Designing a minibinder against a DUF4280 domain protein

The site on this DUF4280 domain-containing protein from Bacillota is a mostly helical surface where aromatic and aliphatic side chains lie among lysines, arginines and acids. A binder has to cover the greasy parts without stranding the neighboring charges away from water or a partner. Every structure and binding effect described here was computed, not measured.

The target sequence: MSEIQPSLGELEDAQNTAYENFFTARDAVTAAGERVAAADEAVCLAEKKYMNGEISVEEWEATLQELSDAQVAETAANENYEAAAAGAQAAAEAVEAKKQELRDSRVNDTAYVVHCARIECPFGMRESYLALDATHGVLTHQIPQMTVKDMILNTNIINFGGCHSRENPDVQAEIEKTNAIIESKKDWRDDVVGYFTKKWNERVTIIKAGIGLAKKLLGMEKKEKTEEEKLEEMSSDFVGECKAQFPADGEWLEGHEKVFINGEPLLLRRCSIMCSYGGCVTILLSGQPE

The starting binder, a helical design of 79 residues: MSEFDEDFLIFLEIFEEFLEDNEDRDDFWLIFRWLLKELFPDYYEENKDFLRFLFFGGDDRRQMRRGVRFLKRQLRRRR

In silico complex, binder last:
Amino acid sequence: MSEIQPSLGELEDAQNTAYENFFTARDAVTAAGERVAAADEAVCLAEKKYMNGEISVEEWEATLQELSDAQVAETAANENYEAAAAGAQAAAEAVEAKKQELRDSRVNDTAYVVHCARIECPFGMRESYLALDATHGVLTHQIPQMTVKDMILNTNIINFGGCHSRENPDVQAEIEKTNAIIESKKDWRDDVVGYFTKKWNERVTIIKAGIGLAKKLLGMEKKEKTEEEKLEEMSSDFVGECKAQFPADGEWLEGHEKVFINGEPLLLRRCSIMCSYGGCVTILLSGQPE
Amino acid sequence: MSEFDEDFLIFLEIFEEFLEDNEDRDDFWLIFRWLLKELFPDYYEENKDFLRFLFFGGDDRRQMRRGVRFLKRQLRRRR
């Protein structure tokens, strides 16, 4: 009997849970630190009052006990933060590994693609899905079968939540705004490199690893970057609207060679289509039952 | 500890000092990411999505410092 492996959906559910646990743990660490700070202040105040005869030794000792309790709680919260961060990291790695396996396996895969298939775009902010509101009259496993002509944005190809393609005008606009901010702080890169080089040189005689980083930092100080290189470095962090178009006479590439619905080839998992912003949309899951 | 692990640990230690020495800045994530892309590009490409998650809300120095400390502890545990 073959080993059962989790689906992409199961791994994504585990990742979402791990992320929720991490944010909860991060809030808890913040709250625990605030509790310690407040308890420390209370101890300081109580010491003064005790020395002035204003409170009893029992009242002063109570503030010491609360500080101790707060510190224990902070230690526990930090341990939980570490565990939650590690869990989120492992879950994210598992999802990415599964996606890469699926990307590799789609090449030449003739699996029939149906309504609610999972799709991705290299510039998308999320994965998305295919939709077919009105069946063509053919079902595969009781789910509407799609064709290569099902390629209309937000009708068949549901948008990817956002787009970071440098060909997207919204992304270009955000880069321009960020460049204006960076130009007003135009020494920041040299200042940062200088800071790190100085701090590194203070340590270079201590360990072998410092020599490697020093060589990299020296290269950065001497490096002159073109405007094109600067834009490429930054473009992946900016998000525009996913509103690219597919040509009206276009179709998904590599549809079925012999099976047609109303004269149109069936959509297969191997199919791809290029949007106007340069994103190659591919099919990660066919939509058929596992 | 590998040469990468030693270099990365020292980088993280220096970045912690940078956070303390530059309390009025509001661009720590931009700087951190830029330095990773330049100094540790393979690490950045392999881990960029998790790093964005870990440092979500990265304008807060305390949150940035916690994330850096997490990465340091992960390196030390690998010894």

Residues are numbered along each chain, and all changes were made in the binder. Each mutant was built from and compared with the template, meaning the best design up to that point.

The first mutant combined D7A in helix 1 with N47R in helix 3, and predicted affinity fell. D7 had rested against target A209, whereas alanine only grazed target W200 and L213. The arginine brushed target Q89 from a position that had no steady partner before. Binder R52 also lost its salt bridge to target D237, so faint new contacts seem not to have made up for the losses.

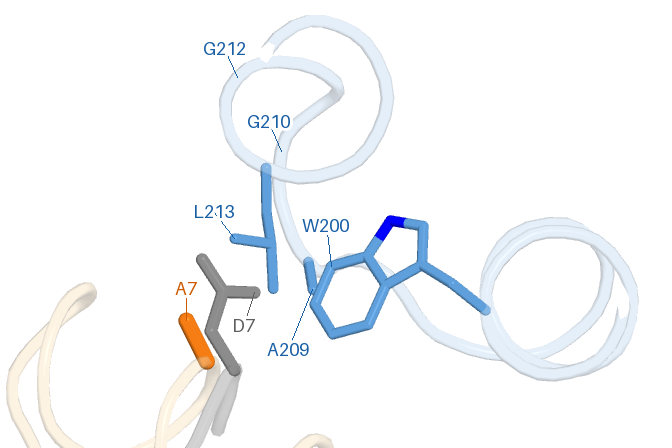
D7A near target W200, A209 and L213, with the old side chain in gray, the new one in orange and target residues in blue. The close-ups each come from a single predicted structure, whose polar contacts are dashed; the text goes by what most predictions agree on, which may be fewer bonds.

With L30P and L35F in helix 2 and L54F in helix 3, predicted affinity fell sharply, and the complex could not be modelled reliably. L30 had covered target W188, L35 target V192 and F196, and L54 target F22. Proline can disrupt a helix and phenylalanine needs more room than leucine, so any of the three could have been responsible.

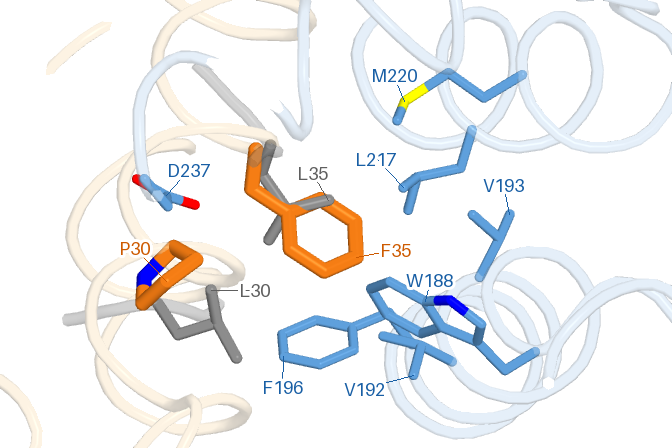
L35F and L30P, with target W188, V192 and F196.

E6D in helix 1, together with the loop changes D26K and F56H, lowered predicted affinity. Position 6 still touched target A209, while position 26 lost a faint contact with target K185, whose charge it now shared. Histidine at 56 kept the backbone hydrogen bond to target R26 but left target F23. These small differences did not single out a cause.

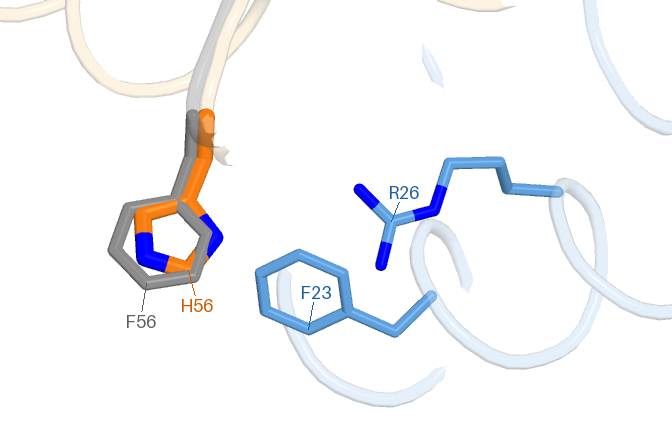
F56H beside target F23 and R26.

Predicted affinity also fell for F50N and F53V in helix 3 combined with F56I. The three phenylalanines had covered target Y19, F22, F23, A88 and Q89. Now the binder shifted, leaving the asparagine without a steady partner, the valine against target M125 and the isoleucine against target V239. Removing so much aromatic surface at once may have loosened its hold on the original patch.

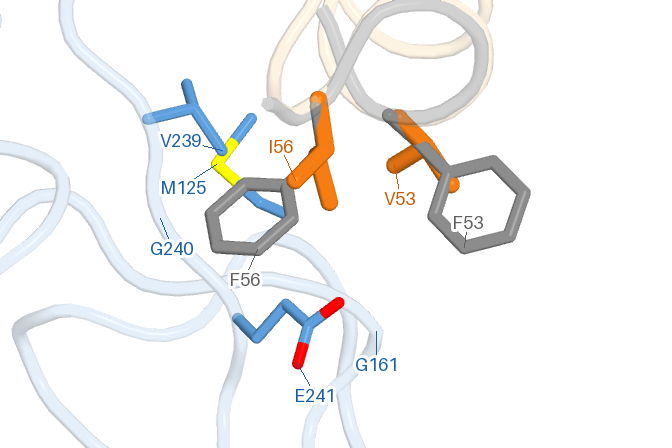
F53V and F56I near target M125 and V239, with the old binder laid onto the new pose.

Pairing E38Q in helix 2 with F53V raised predicted affinity. E38 had formed salt bridges with target K223 and K225 but sat close to the like charge of target E233. Glutamine gave up both the bridges and the repulsion while staying against target M220. Valine kept target Y19, F22 and F23 and let go of A88, and binder K37 gained a hydrogen bond to target S236. Charge relief or an easier fit at 53 could explain the gain. This mutant became the template.

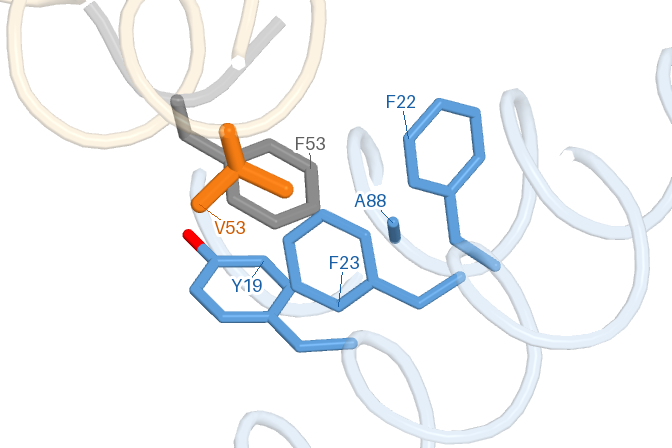
F53V with target Y19, F22, F23 and A88.

F56E, along with R73S in helix 4, left predicted affinity about the same. Glutamate lost the phenylalanine's contact with target F23 and only skimmed target R26. Serine gave up the salt bridge to target E82. Neither interaction appeared essential, and the template was kept.

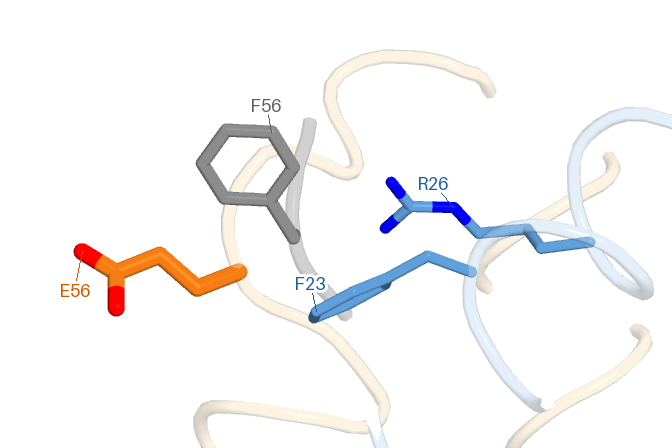
F56E next to target F23 and R26.

Predicted affinity rose when Q63I, R66Q and R73S were made together in helix 4. Isoleucine lost the glutamine's hydrogen bond to target R26 but still lay against that residue, whose long aliphatic stem can suit a nonpolar neighbor. Q66 kept target Y81 and released V29, and S73 replaced the salt bridge to target E82 with a hydrogen bond. Binder G67 also gained a backbone hydrogen bond to target Y81. The credit could not be divided, and all three changes entered the template.

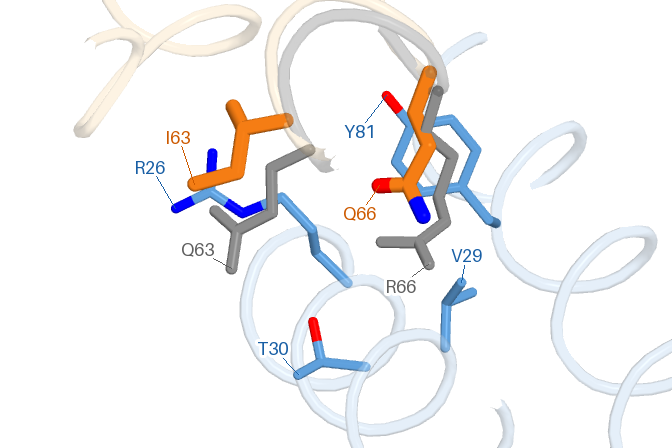
R66Q and Q63I, with target R26, V29 and Y81.

The next mutant carried F11L and E13R in helix 1 plus F50L. Predicted affinity dropped steeply, with no trustworthy binding mode. F11 had met target F196, E13 had paired with target R203, and F50 had spanned target A88, Q89 and A92. Losing two rings while placing a positive charge near an arginine offered several possible causes.

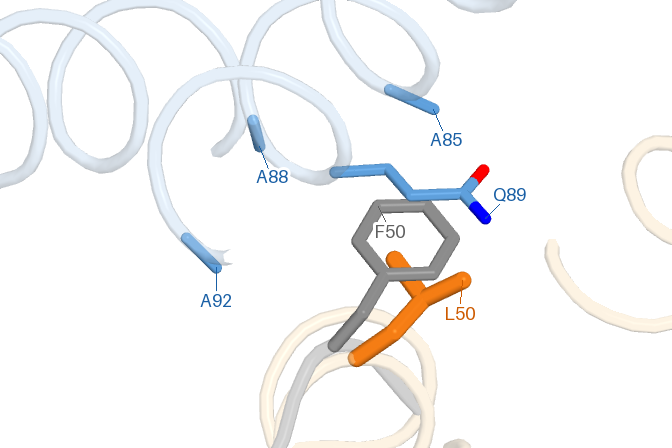
F50L by target A88, Q89 and A92.

E17S in helix 1, L39H in helix 2 and V53A brought a large fall in predicted affinity. Serine kept the backbone hydrogen bond to target Y195 but lost the salt bridges to target K199 and R203. L39 had nestled among target L213, K216, L217 and M220, of which the more polar histidine retained only L217. Alanine at 53 reached target Y19 but no longer F22 or F23. Thinner coverage of both hydrophobic patches was a plausible cause.

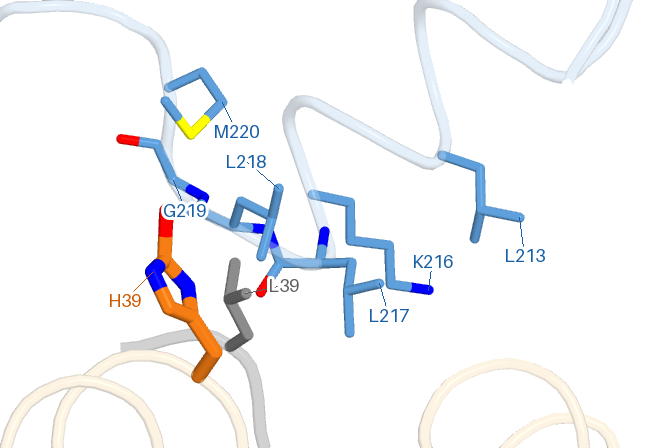
L39H with target L213, K216, L217 and M220.

For V53L, F56L and I63E, predicted affinity was far lower, and the binder's placement was uncertain. The old residues had covered target Y19, F22, F23 and R26. Glutamate might have been expected to pair with that arginine, but no reliable structure showed it doing so. The cost could have come from the charge or from the altered nonpolar shapes.

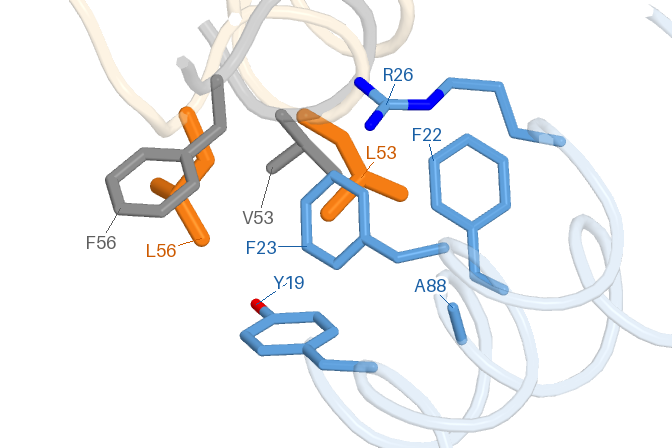
V53L and F56L near target Y19, F22, F23 and R26.

F11Y, E17Q and L35M made little difference to predicted affinity and were not carried forward. Tyrosine met target F196 as phenylalanine had, and methionine kept target V192 and F196 while reaching M220. Q17 held the backbone hydrogen bond to target Y195 and lay along target K199, without the glutamate's salt bridges. Binder E13 lost its bridge to target R203 too, suggesting that these ion pairs were dispensable when the nonpolar contacts survived.

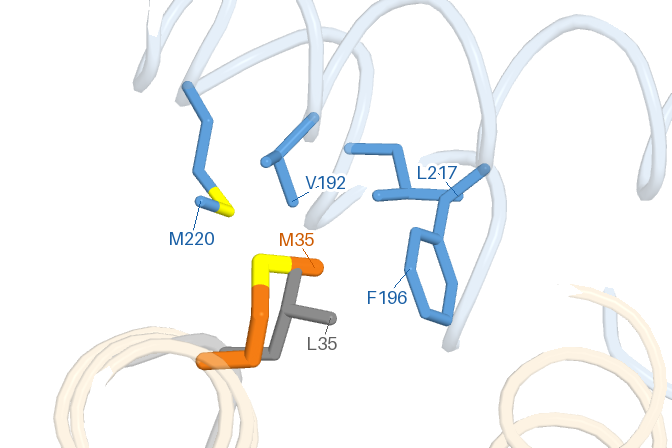
L35M among target V192, F196, L217 and M220.

Combining W34N in helix 2 with V53Q and I63E sent predicted affinity far down and left no dependable model of the complex. W34 had stretched across target W188, R189, V193 and M220, a span too wide for asparagine. V53 had faced the target's aromatic cluster, and I63 target R26. All three changes put polar groups at nonpolar contacts, which probably mattered, though their shares were unknown.

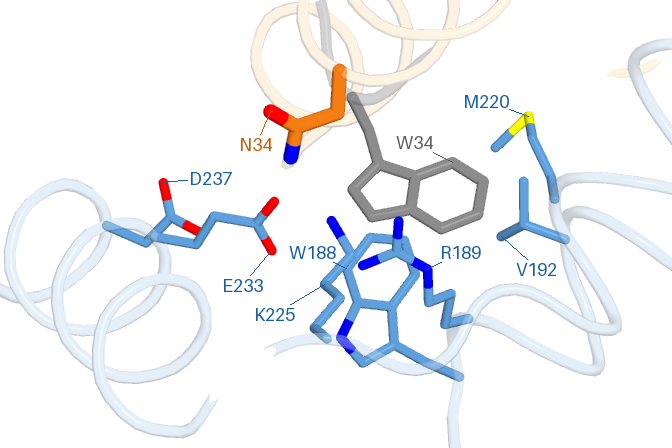
W34N with target W188, R189 and M220.

With E23P in a loop, L30E in helix 2 and D49G in helix 3, predicted affinity rose. Position 23 had no steady target contact before or after. Glutamate at 30 lay against target W188 as leucine had, and glycine at 49 came faintly within reach of target Y19, which the aspartate had not. Binder L54 gained a backbone hydrogen bond to target R26, while binder Q38 lost a hydrogen bond to target K225. The contacts did not clearly explain the gain. The three changes joined the template.

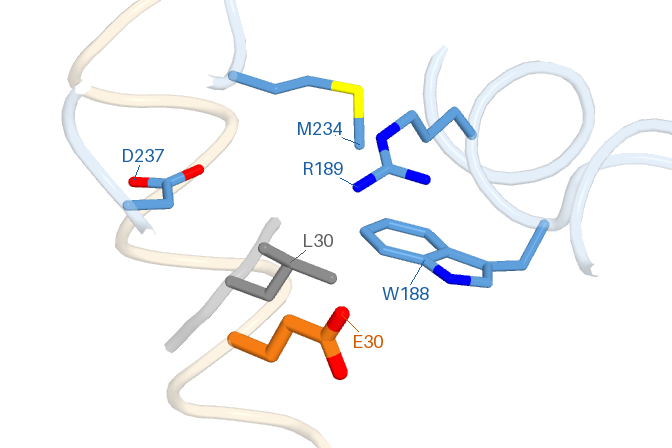
L30E near target W188 and R189.

L39W and L54Y cut predicted affinity heavily. Tryptophan left the leucine's place among target L213, K216, L217 and M220 for target V193 and F196, and binder W34 lost M220 as well. Tyrosine kept target F22 and added A85 but lost the backbone hydrogen bond to target R26. As with histidine earlier, the residue at 39 no longer filled that niche, which hinted at a preference for leucine's shape.

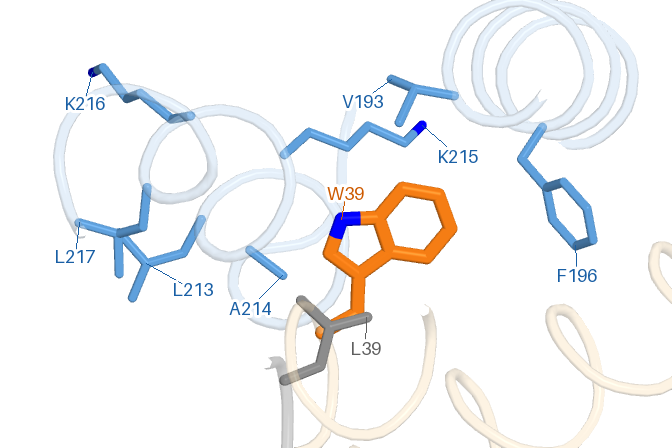
L39W with target V193, F196, L213, K216 and L217.

Predicted affinity fell a long way with E13V, I31A in helix 2 and F50L. Valine lost the salt bridge to target R203. I31 had touched target W188 and V192, but alanine only grazed W188, and leucine at 50 kept target Q89 without A88. Binder I14 and F18 also lost target Y195 and V192, respectively. Since the E13 bridge had been lost before without a net cost, the reduced packing seemed the likelier cause.

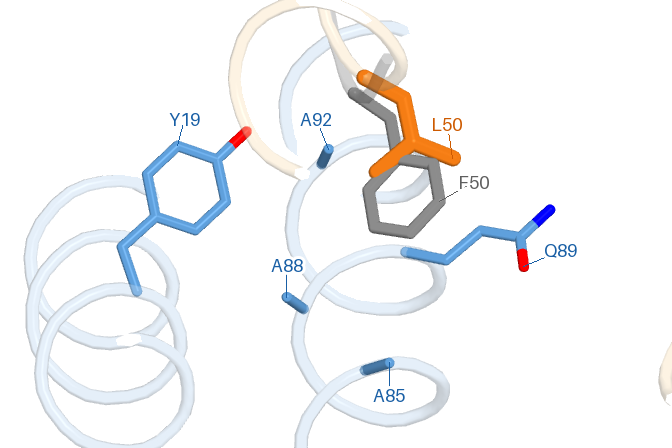
F50L beside target A88 and Q89.

The loop changes D27N and F56E held predicted affinity roughly level, and the template stayed. Asparagine brushed target W188, where the aspartate had no steady contact. This time glutamate at 56 preserved both the contact with target F23 and the backbone hydrogen bond to target R26. Again the position appeared not to need a ring.

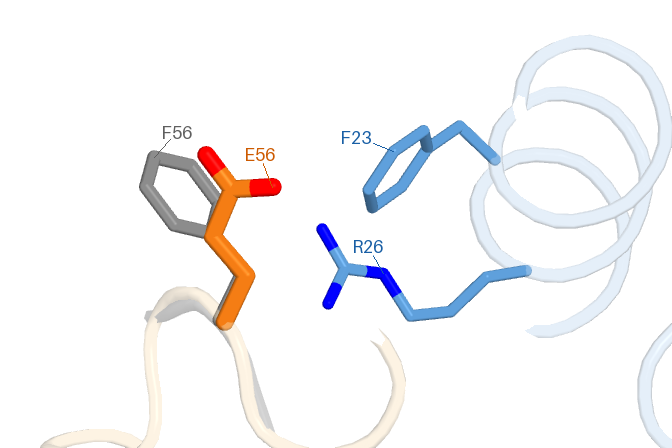
F56E with target F23 and R26.

After E6G in helix 1 and F70Y in helix 4, predicted affinity was essentially unchanged. Position 6 only skimmed target A209 in either form. Tyrosine kept the phenylalanine's contacts with target E82, A85, A86 and Q89, and added hydrogen bonds to Q89 and the backbone of A86. These may only have replaced bonds to water. Neither change was adopted.

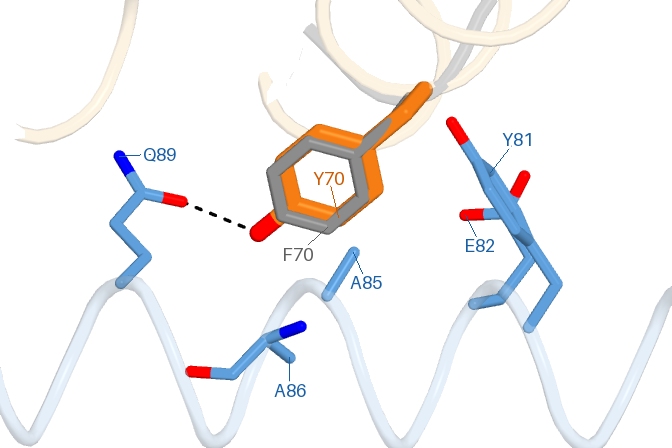
F70Y with target E82, A85, A86 and Q89.

The best design overall carried E38Q, F53V, Q63I, R66Q, R73S, E23P, L30E and D49G. Its predicted affinity was far above that of the starting binder, and its interface was modelled with confidence.

The final sequence: MSEFDEDFLIFLEIFEEFLEDNPDRDDFWEIFRWLLKQLFPDYYEENKGFLRVLFFGGDDRRIMRQGVRFLKSQLRRRR

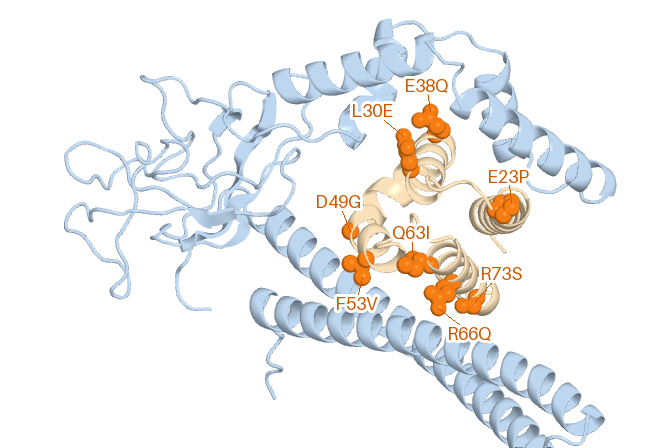
The whole final complex, with the target in pale blue, the binder in pale orange and the side chains that differ from the start as orange spheres.

The predictions favored close nonpolar coverage of two regions, although grouped changes left individual contributions uncertain. In the first, binder F11, I14, F15, F18, I31, W34 and L35 covered the target helix running from W188 to W200, and binder L39 sat among target L213, K216, L217 and M220. The favored side chains were a broad ring at 34, isoleucine at 31 and leucine at 39, with tyrosine tolerated at 11 and methionine at 35. In the second, valine at 53 and leucine at 54 suited the target's Y19, F22 and F23 cluster, phenylalanine at 50 met target A88 and Q89, isoleucine at 63 lay along target R26, and an aromatic ring at 70 covered target A85 and A86.

Around the edges, the predictions accepted neutral polar residues at binder positions 17, 38, 66 and 73 and glutamate at 30 and 56, and more salt bridges or hydrogen bonds did not reliably help. They argued against combinations that shrank the side chains at 31, 34 or 50, put rings at 39 or 54, replaced the valine at 53, or introduced glutamate at 63 or proline within helix 2.